# Nanobody mutations at the surface of ATP phosphoribosyltransferase

The target is a bacterial ATP phosphoribosyltransferase.

Target sequence: MKKNLSIALPTGRLLKKIVELLKEKGILEEDYEKLSKSRKLIFERNGFRLILAKPFDIPIYVSRRAADLGIAGNDVIWERKEDVYEIADLGIGKCELVLAAPADKGLSFEKELLWGKKLGTKYPKIAEDFLNYQGIQMDIVKLYGSVEIAPLVNLVDVILDLKETGRTLKENNLVIIKTIAQVSARLIVNPVCYKNRTNEILEIASLLEGSETN

Starting nanobody, numbered sequentially along the chain: EVQLLESGGGLVQPGGSLRLSCAASGRTSRIRAMGWFRQAPGKGREFVATIFLSYFRMYYGDSVKGRFTISRDNSKNTAYLQMNSLRAEDTAVYYCAANPVLSTSSDQESEYAYWGQGTQVTVSS

A model of the two together, with the target as the first chain:
Amino acid sequence: MKKNLSIALPTGRLLKKIVELLKEKGILEEDYEKLSKSRKLIFERNGFRLILAKPFDIPIYVSRRAADLGIAGNDVIWERKEDVYEIADLGIGKCELVLAAPADKGLSFEKELLWGKKLGTKYPKIAEDFLNYQGIQMDIVKLYGSVEIAPLVNLVDVILDLKETGRTLKENNLVIIKTIAQVSARLIVNPVCYKNRTNEILEIASLLEGSETN
Amino acid sequence: EVQLLESGGGLVQPGGSLRLSCAASGRTSRIRAMGWFRQAPGKGREFVATIFLSYFRMYYGDSVKGRFTISRDNSKNTAYLQMNSLRAEDTAVYYCAANPVLSTSSDQESEYAYWGQGTQVTVSS
């Protein structure tokens, strides 16, 4: 006898496309518009319990098993470092994590140019992981927002931030010196749930896996 | 099913280097992490290193930090272990392992679903 699996879904910009995917795959029946007008944050559909939560909270909902499964950007998952398993890439909300610097500073992605420089970001854990992988030592400065302003006022030398189109970077005279990761919505699962219901979880992962190439 | 094939083992003198390779085949789209364990005669398996295939996170056992480097080539579904400054205590059968999930417990052998047959590394004068 199995209980209904719960899925934490992120509010905000990704929700519409996630709902469209879930409807396509038979997990939801209603359109985003109907769902967005509802005041319910928890509801049941087609054998699933669906929970709406803020994106940055999704990993802790899953790690503490307030939800069995969750959908969140891998930037959030990697930065939060909650005890969860990432099991599928939905291919939704694609963007990039990049290093960028002021165009007039002559910085490039070279270890000797970056060594000891200040790196501003809202993702200090990802920055630390990346720099360790590259063998580069930089002073990481945690910022809560408006990261693109920091190099312009000489708070930092380089930033690590999300780039979707690059327009904000260009308008602030920042150039990309390195693309460090691809970002998209991912499916995560509670480790205990995965171990207890492995085949069922992997089937859901396969159902929601996005197209890798066209 | 996923199959793992190790190569690159052999006999080397102390202070020497070897590079191990682990090629994955079969249902490789499910693999999220690859790693290495080793087993010396009369001992249990010891964690050596692991690498996430979609992220730049690596873990190393304390006994190999600074001497071994794990890397990957996703286009070939292959992980590599560069072993430098080899010592006699590094003598062991080295096993490639693969995990279908990204897990914070990557140093635990129980988290790995797929295993290779092993390759012998012998460090001897």

All structures and effects on binding described here are computed, not measured.

## Polar contacts of the binding loops

The first trial changes the binder's arginine 32 to tyrosine and tyrosine 55 to phenylalanine. Arg32, in CDR1, forms a salt bridge with the target's Glu209, while Tyr55, in CDR2, lies against Trp78 and Asp129 and hydrogen-bonds to the latter. The variant is predicted to bind less strongly than the starting design, which remains the reference. No reliable pose emerges, but losing both a charge pair and a hydrogen bond is a plausible cause.

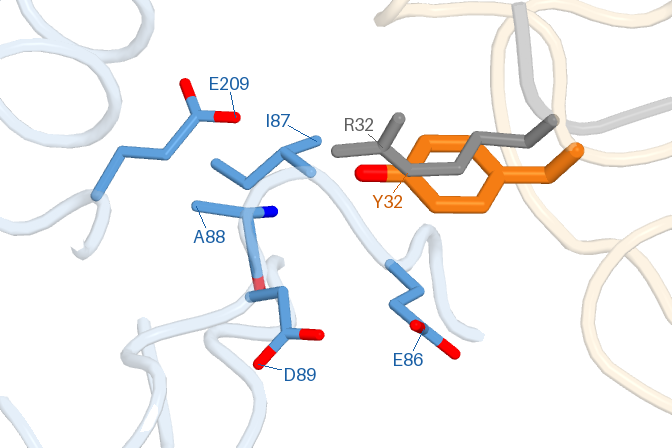
Arginine 32 to tyrosine near the target's Glu86, Ala88 and Glu209, with the old side chain gray, the new one orange and target residues blue. These views use one predicted model apiece and draw its polar contacts as dashes; the description keeps to bonds found in a majority of the models.

The second trial changes serine 54 to aspartate, arginine 57 to lysine and serine 105 to lysine. Ser54 grazes the target's Trp78, Arg57 pairs with Asp129 but sits near the like-charged Lys81, and Ser105 has no persistent partner. Predicted binding is judged better, and the variant becomes the reference. Asp54 forms a salt bridge with the target's Arg186 despite the nearby Glu86, Lys57 keeps Asp129 while avoiding Lys81, and Lys105 pairs with Asp83. Better charge matching likely explains the gain, though no single mutation can be credited.

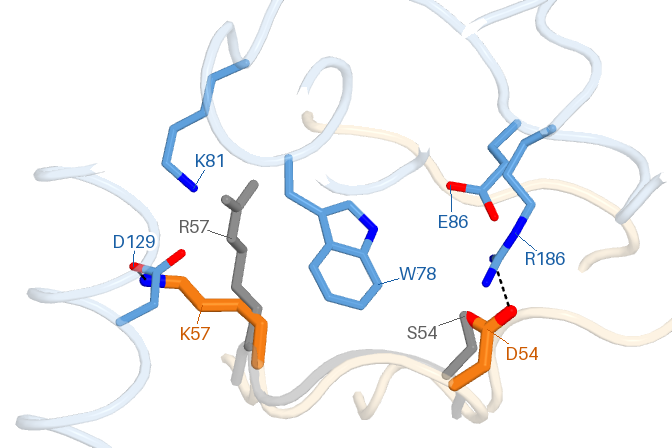
Arginine 57 to lysine and serine 54 to aspartate, with the target's Lys81, Glu86, Asp129 and Arg186.

## CDR3 along the target's strand and loop

The next trial changes phenylalanine 52 to isoleucine and valine 101 to isoleucine. Phe52 makes no lasting target contact, whereas Val101 rests on the target's Tyr85, Ile87 and Tyr194. With both mutations, the modelled complex appears more stable, and both are carried forward. Ile52 remains out of contact, and Ile101 keeps the same three partners, perhaps filling this hydrophobic patch more completely. The binder's Tyr55 also reaches Ile126. The gain comes even though Lys105 loses its salt bridge and the binder's Glu111 loses its bridge to Lys195 and its packing against Tyr85.

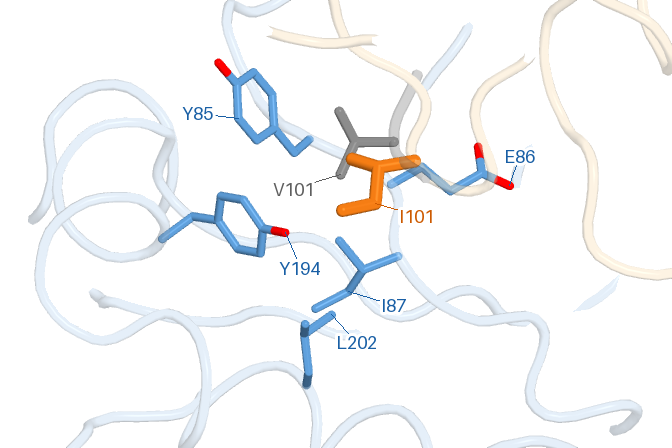
Valine 101 to isoleucine beside the target's Tyr85, Ile87 and Tyr194.

A single mutation follows, threonine 104 to leucine. Thr104 hydrogen-bonds to the target's Asp83 and to the backbone of Glu82. The model predicts a stronger interface, and this variant becomes the reference. Leu104 gives up both bonds and leans on the target's Lys81. Lysine has a long hydrocarbon stem, and covering it with a modest nonpolar side chain may be worth more than hydrogen bonds for which water competes.

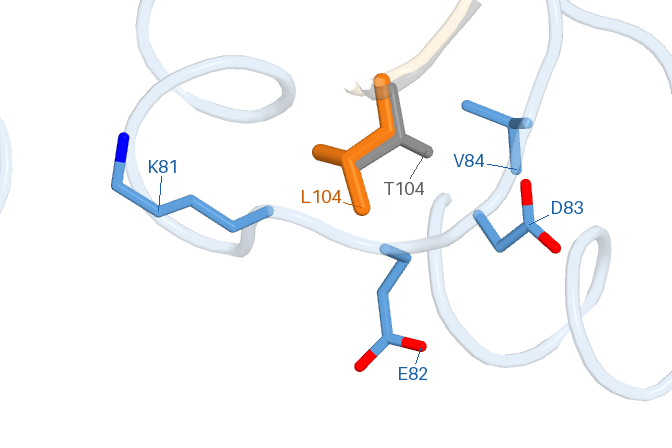
Threonine 104 to leucine beside the target's Lys81, Glu82 and Asp83.

## CDR2 against the target's helices

The fifth trial changes phenylalanine 56 to proline and serine 103 to alanine. Phe56 nestles among the target's Ile126, Asp129, Phe130, Tyr133 and Ile180, and Ser103 lies against Tyr85. This variant is expected to bind less strongly and is set aside. Ala103 still meets Tyr85, but Pro56 retains only Phe130 and Tyr133. Proline's small ring seems unable to span the surface that the phenyl ring covers.

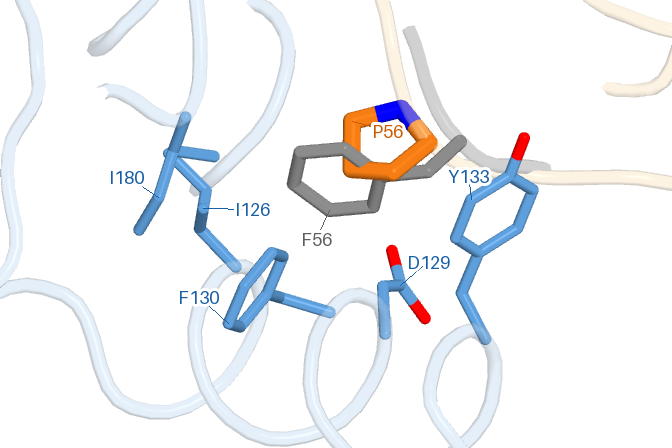
Phenylalanine 56 to proline, with the target's Ile126, Asp129, Phe130, Tyr133 and Ile180.

Another trial changes aspartate 54 to threonine, tyrosine 55 to valine and leucine 104 to tryptophan. Asp54 pairs with the target's Arg186, Tyr55 contacts Trp78, Ile126 and Asp129, and Leu104 covers Lys81. Predicted binding is judged far worse, and the reference stands. The complex cannot be modelled with confidence, so any explanation is tentative: the mutations remove a charge and an aromatic ring while adding considerable bulk beside a target loop.

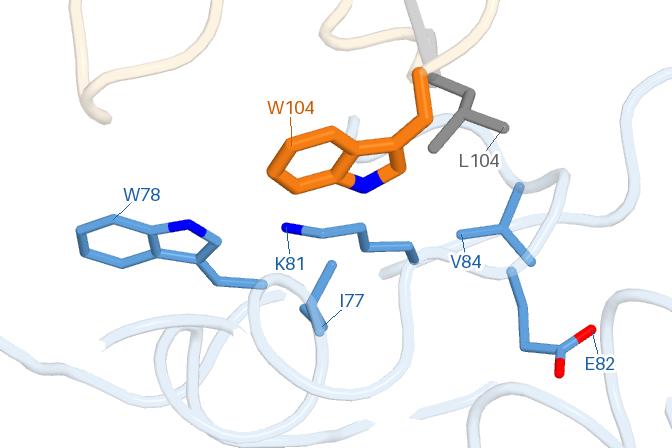
Leucine 104 to tryptophan near the target's Ile77, Trp78, Lys81 and Glu82.

The seventh trial combines phenylalanine 56 to proline, serine 103 to alanine and glutamate 111 to aspartate. Phe56 occupies its largely hydrophobic patch, Ser103 rests on the target's Tyr85, and Glu111 only brushes that tyrosine. The modelled complex appears far less stable than the reference, which is kept. Pro56 reaches Phe130, Tyr133 and Ile180 but misses Ile126 and Asp129, while contacts at 103 and 111 are unchanged. Asp111 is the only difference from the fifth trial, yet the contacts do not explain the steeper decline.

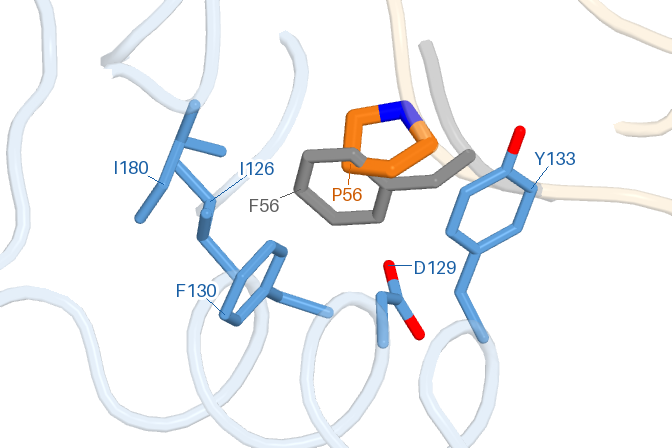
Phenylalanine 56 to proline among the target's Ile126, Phe130, Tyr133 and Ile180.

Next come tyrosine 55 to leucine and leucine 104 to proline. Tyr55 spans the target's Trp78, Ile126 and Asp129, hydrogen-bonding to the aspartate, and Leu104 touches Lys81. The model predicts a much weaker interface, and neither mutation is retained. Leu55 keeps only Trp78, and Pro104 lies against Asp83 and Tyr85 instead of Lys81. The binder's Phe56 also loses Ile126 and Asp129, and Lys57 comes near the like-charged Lys81, suggesting that much of CDR2 is unsettled.

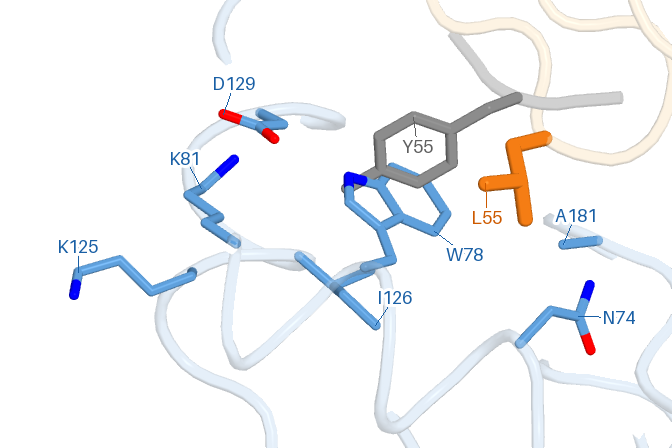
Tyrosine 55 to leucine, with the target's Trp78, Lys81, Ile126 and Asp129.

The ninth trial pairs phenylalanine 56 to proline with glutamate 111 to aspartate. Phe56 packs into the patch around the target's Phe130, and Glu111 skims Tyr85. The variant is predicted to bind less strongly, so the reference is unchanged. Pro56 holds only Phe130 and Tyr133, and Asp111 still skims Tyr85. Lost packing at 56 is the likely common cost in these proline variants. The milder decline than in the seventh trial hints that Ser103 helps, for no reason visible in the contacts.

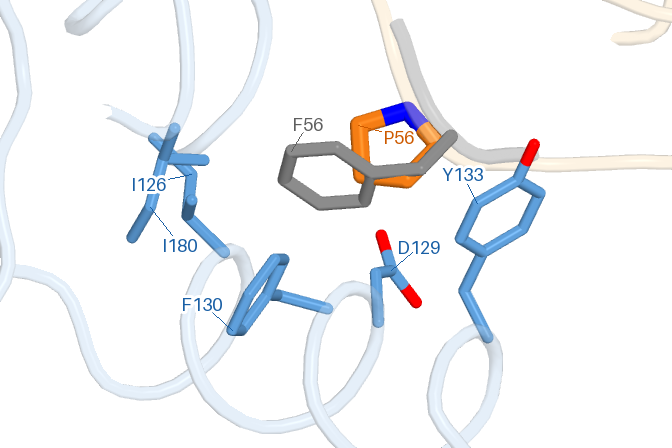
Phenylalanine 56 to proline beside the target's Asp129, Phe130 and Tyr133.

## Charged residues around the hydrophobic patches

The tenth trial changes arginine 32 to isoleucine, leucine 102 to valine and glutamate 111 to isoleucine. In the reference, Arg32 bridges the target's Glu86 and Glu209 and touches Ala88, although it is near the positive Arg186. Leu102 lies against Glu86 and shares a backbone hydrogen bond with it, and Glu111 grazes Tyr85. Predicted binding is judged far worse, and the variant is dropped. Val102 and Ile111 preserve the old contacts, but Ile32 scarcely reaches Glu86, and the binder's Arg30 stops packing against Glu209. Leaving these two target carboxylates without Arg32 is the likeliest cause.

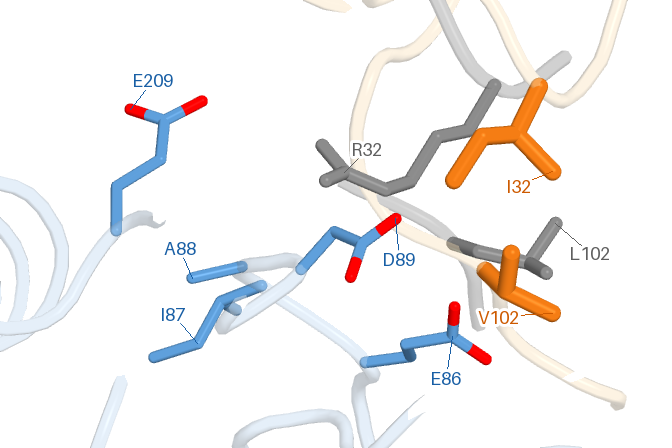
Leucine 102 to valine and arginine 32 to isoleucine, with the target's Glu86, Ala88 and Glu209.

The following trial changes arginine 32 to aspartate, tyrosine 55 to glutamate and lysine 57 to histidine. Arg32 pairs with the target's Glu86 and Glu209, while Tyr55 and Lys57 both engage Asp129. The modelled complex appears far less stable, and the reference holds. No trustworthy pose is found. Repulsion is a reasonable inference, since two new carboxylates would face acidic target residues and histidine is mostly uncharged at neutral pH.

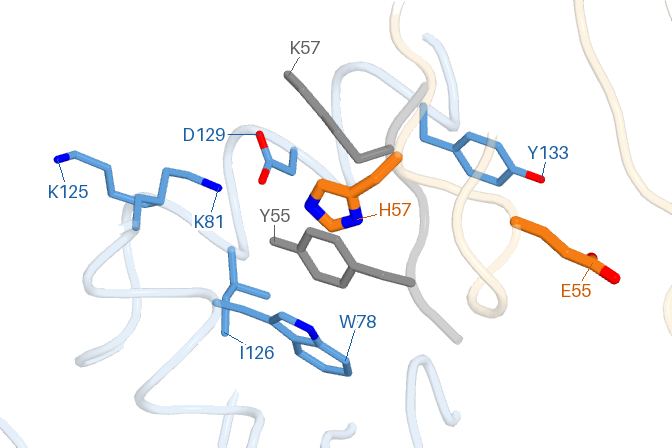
Tyrosine 55 to glutamate and lysine 57 to histidine, laid onto the reference pose near the target's Trp78, Lys81 and Asp129.

## Side-chain shape in CDR2 and CDR3

The twelfth trial changes phenylalanine 56 to tyrosine and leucine 104 to tyrosine. Phe56 fills the patch around the target's Phe130, and Leu104 rests on Lys81. The model predicts a much weaker interface, and both mutations are discarded. Tyr56 gains Trp78 and a hydrogen bond to the Ile180 backbone but loses Ile126 and Asp129, while Tyr104 makes only glancing contacts. The binder's Tyr55 acquires new bonds to Trp78 and Glu86, but Arg32 loses Glu209 and Ala88. The larger side chains may shift the nanobody, trading established contacts for less useful ones.

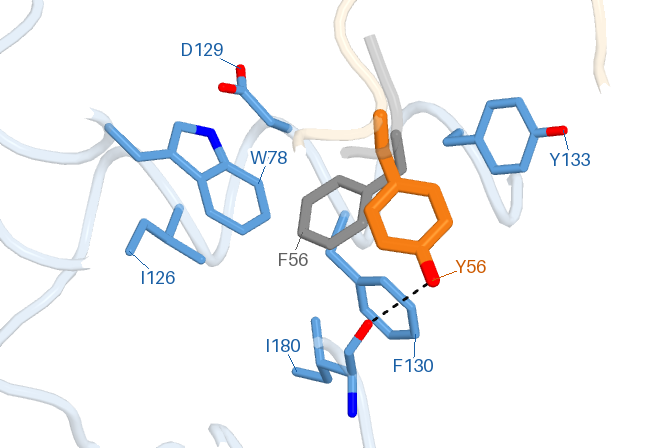
Phenylalanine 56 to tyrosine among the target's Trp78, Phe130, Tyr133 and Ile180.

A further trial changes tyrosine 55 to phenylalanine and serine 103 to glycine. Tyr55 hydrogen-bonds to the target's Asp129 and contacts Trp78 and Ile126, and Ser103 meets Tyr85. The variant is expected to bind less strongly and is not kept. Phe55 retains Trp78 and Ile126 and adds Asn74 and Ala181, but both it and the binder's Phe56 lose Asp129. Gly103 merely brushes Val84 and Tyr85. The tyrosine hydroxyl may help position CDR2, although the flexible glycine could contribute too.

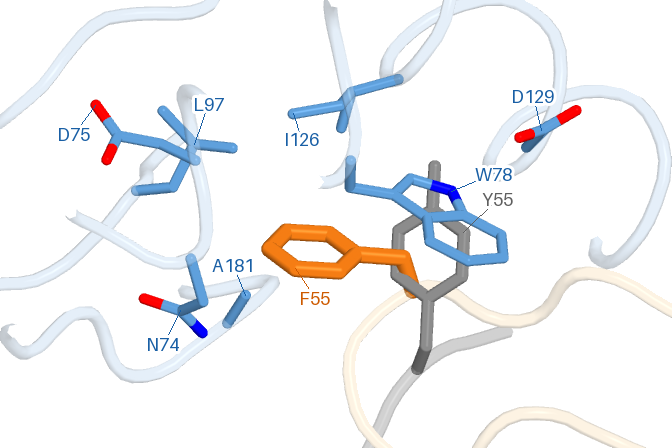
Tyrosine 55 to phenylalanine, with the target's Asn74, Trp78, Ile126, Asp129 and Ala181.

The fourteenth trial changes proline 100 to lysine and leucine 104 to arginine. Pro100 lightly touches the target's Glu86, and Leu104 covers Lys81. Predicted binding is judged worse, leaving the reference in place. Lys100 forms no salt bridge. Arg104 lies along the target's Lys81, Glu82 and Asp83 and hydrogen-bonds to the Lys81 backbone, and the binder's Glu111 regains Tyr85 and Lys195. These gains may be outweighed by repulsion between Arg104 and Lys81, or by the loss of proline's rigidity.

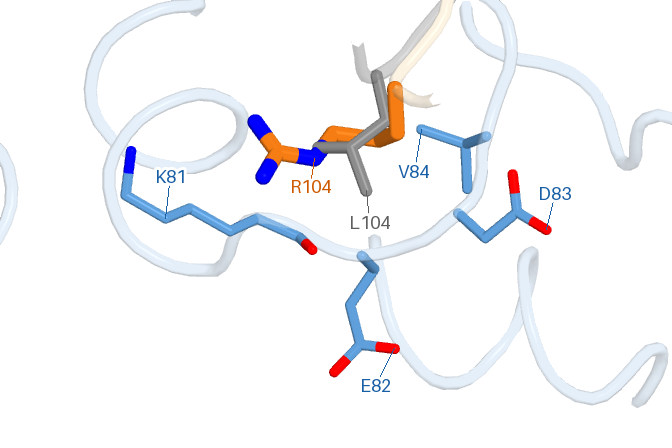
Leucine 104 to arginine beside the target's Lys81, Glu82 and Asp83.

Then come phenylalanine 56 to leucine and isoleucine 101 to leucine. Phe56 spans the patch from the target's Ile126 to Ile180, and Ile101 contacts Tyr85, Ile87 and Tyr194. The modelled complex appears far less stable, and the reference is retained. Leu56 keeps only Tyr133, and Leu101 loses Ile87. The binder's Tyr55 exchanges its hydrogen bond with Asp129 for one with Glu86, and Arg32 loses Glu209. Both replacements are hydrophobic, which suggests that shape matters as well.

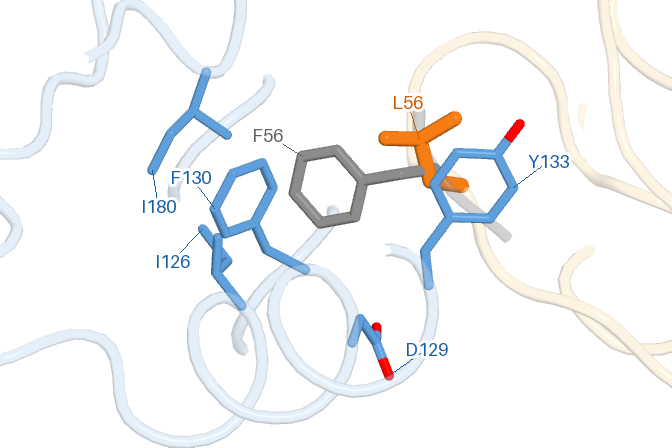
Phenylalanine 56 to leucine, with the target's Ile126, Phe130, Tyr133 and Ile180.

The sixteenth trial changes leucine 102 to isoleucine and glutamate 111 to aspartate. Leu102 packs against the target's Glu86 and bonds to its backbone, and Glu111 grazes Tyr85. The model predicts a weaker interface, so neither mutation is adopted. Both new residues keep the old contacts, but the binder's Leu104 loses Lys81. A small displacement of CDR3 could be responsible, though the contacts explain little.

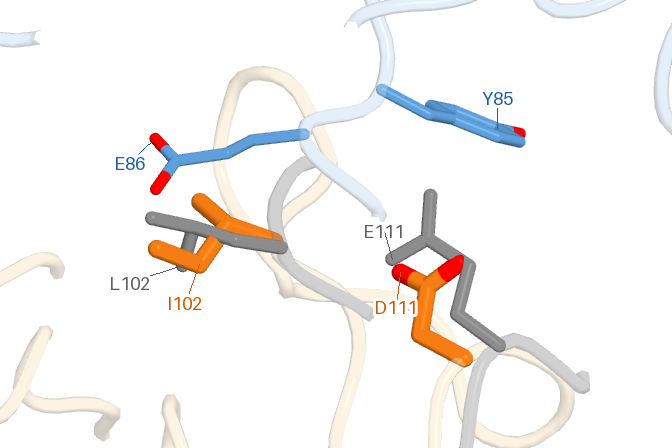
Leucine 102 to isoleucine and glutamate 111 to aspartate, with the target's Tyr85 and Glu86.

## What the target asks of a binder

The best design comes from the fourth trial and is predicted to bind far better than the starting nanobody, with a confidently modelled interface. It carries Ile52, Asp54, Lys57, Ile101, Leu104 and Lys105.

Final sequence: EVQLLESGGGLVQPGGSLRLSCAASGRTSRIRAMGWFRQAPGKGREFVATIILDYFKMYYGDSVKGRFTISRDNSKNTAYLQMNSLRAEDTAVYYCAANPILSLKSDQESEYAYWGQGTQVTVSS

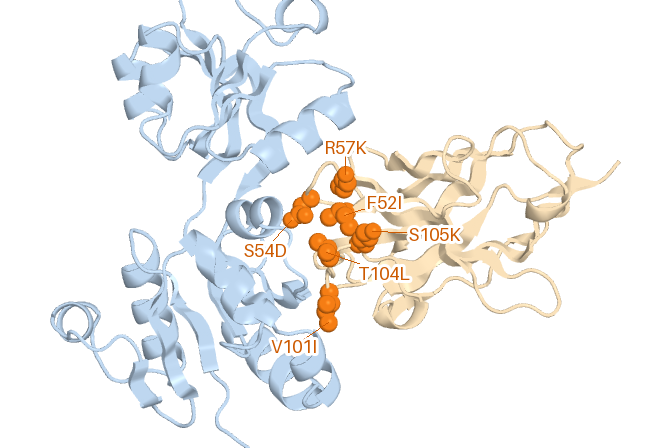
The whole final complex, with the target pale blue, the binder pale orange and side chains that differ from the start as orange spheres.

The predictions favor two well-fitted hydrophobic contacts flanked by matched charges. In CDR2, they favor phenylalanine at 56 against the target's Ile126, Phe130, Tyr133 and Ile180, and tyrosine at 55, with its ring on Trp78 and its hydroxyl toward Asp129. In CDR3, they favor isoleucine at 101 on the target's Tyr85, Ile87 and Tyr194, leucine at 102 along Glu86, serine at 103 against Tyr85, and leucine at 104 over Lys81. Around these, the binder's Arg30, Arg32 and Lys57 answer the target's Glu86, Glu209 and Asp129, while Asp54 meets Arg186.

The predictions argue against removing the positive charge at 32, replacing either CDR2 aromatic residue at 55 or 56, or putting a bulky ring, proline or positive charge at 104. Only the leucine at 104 is tested alone against the reference, so the other preferences are inferred from combinations. Additional hydrogen bonds do not by themselves improve predicted binding when the established packing and charge pairs are disturbed.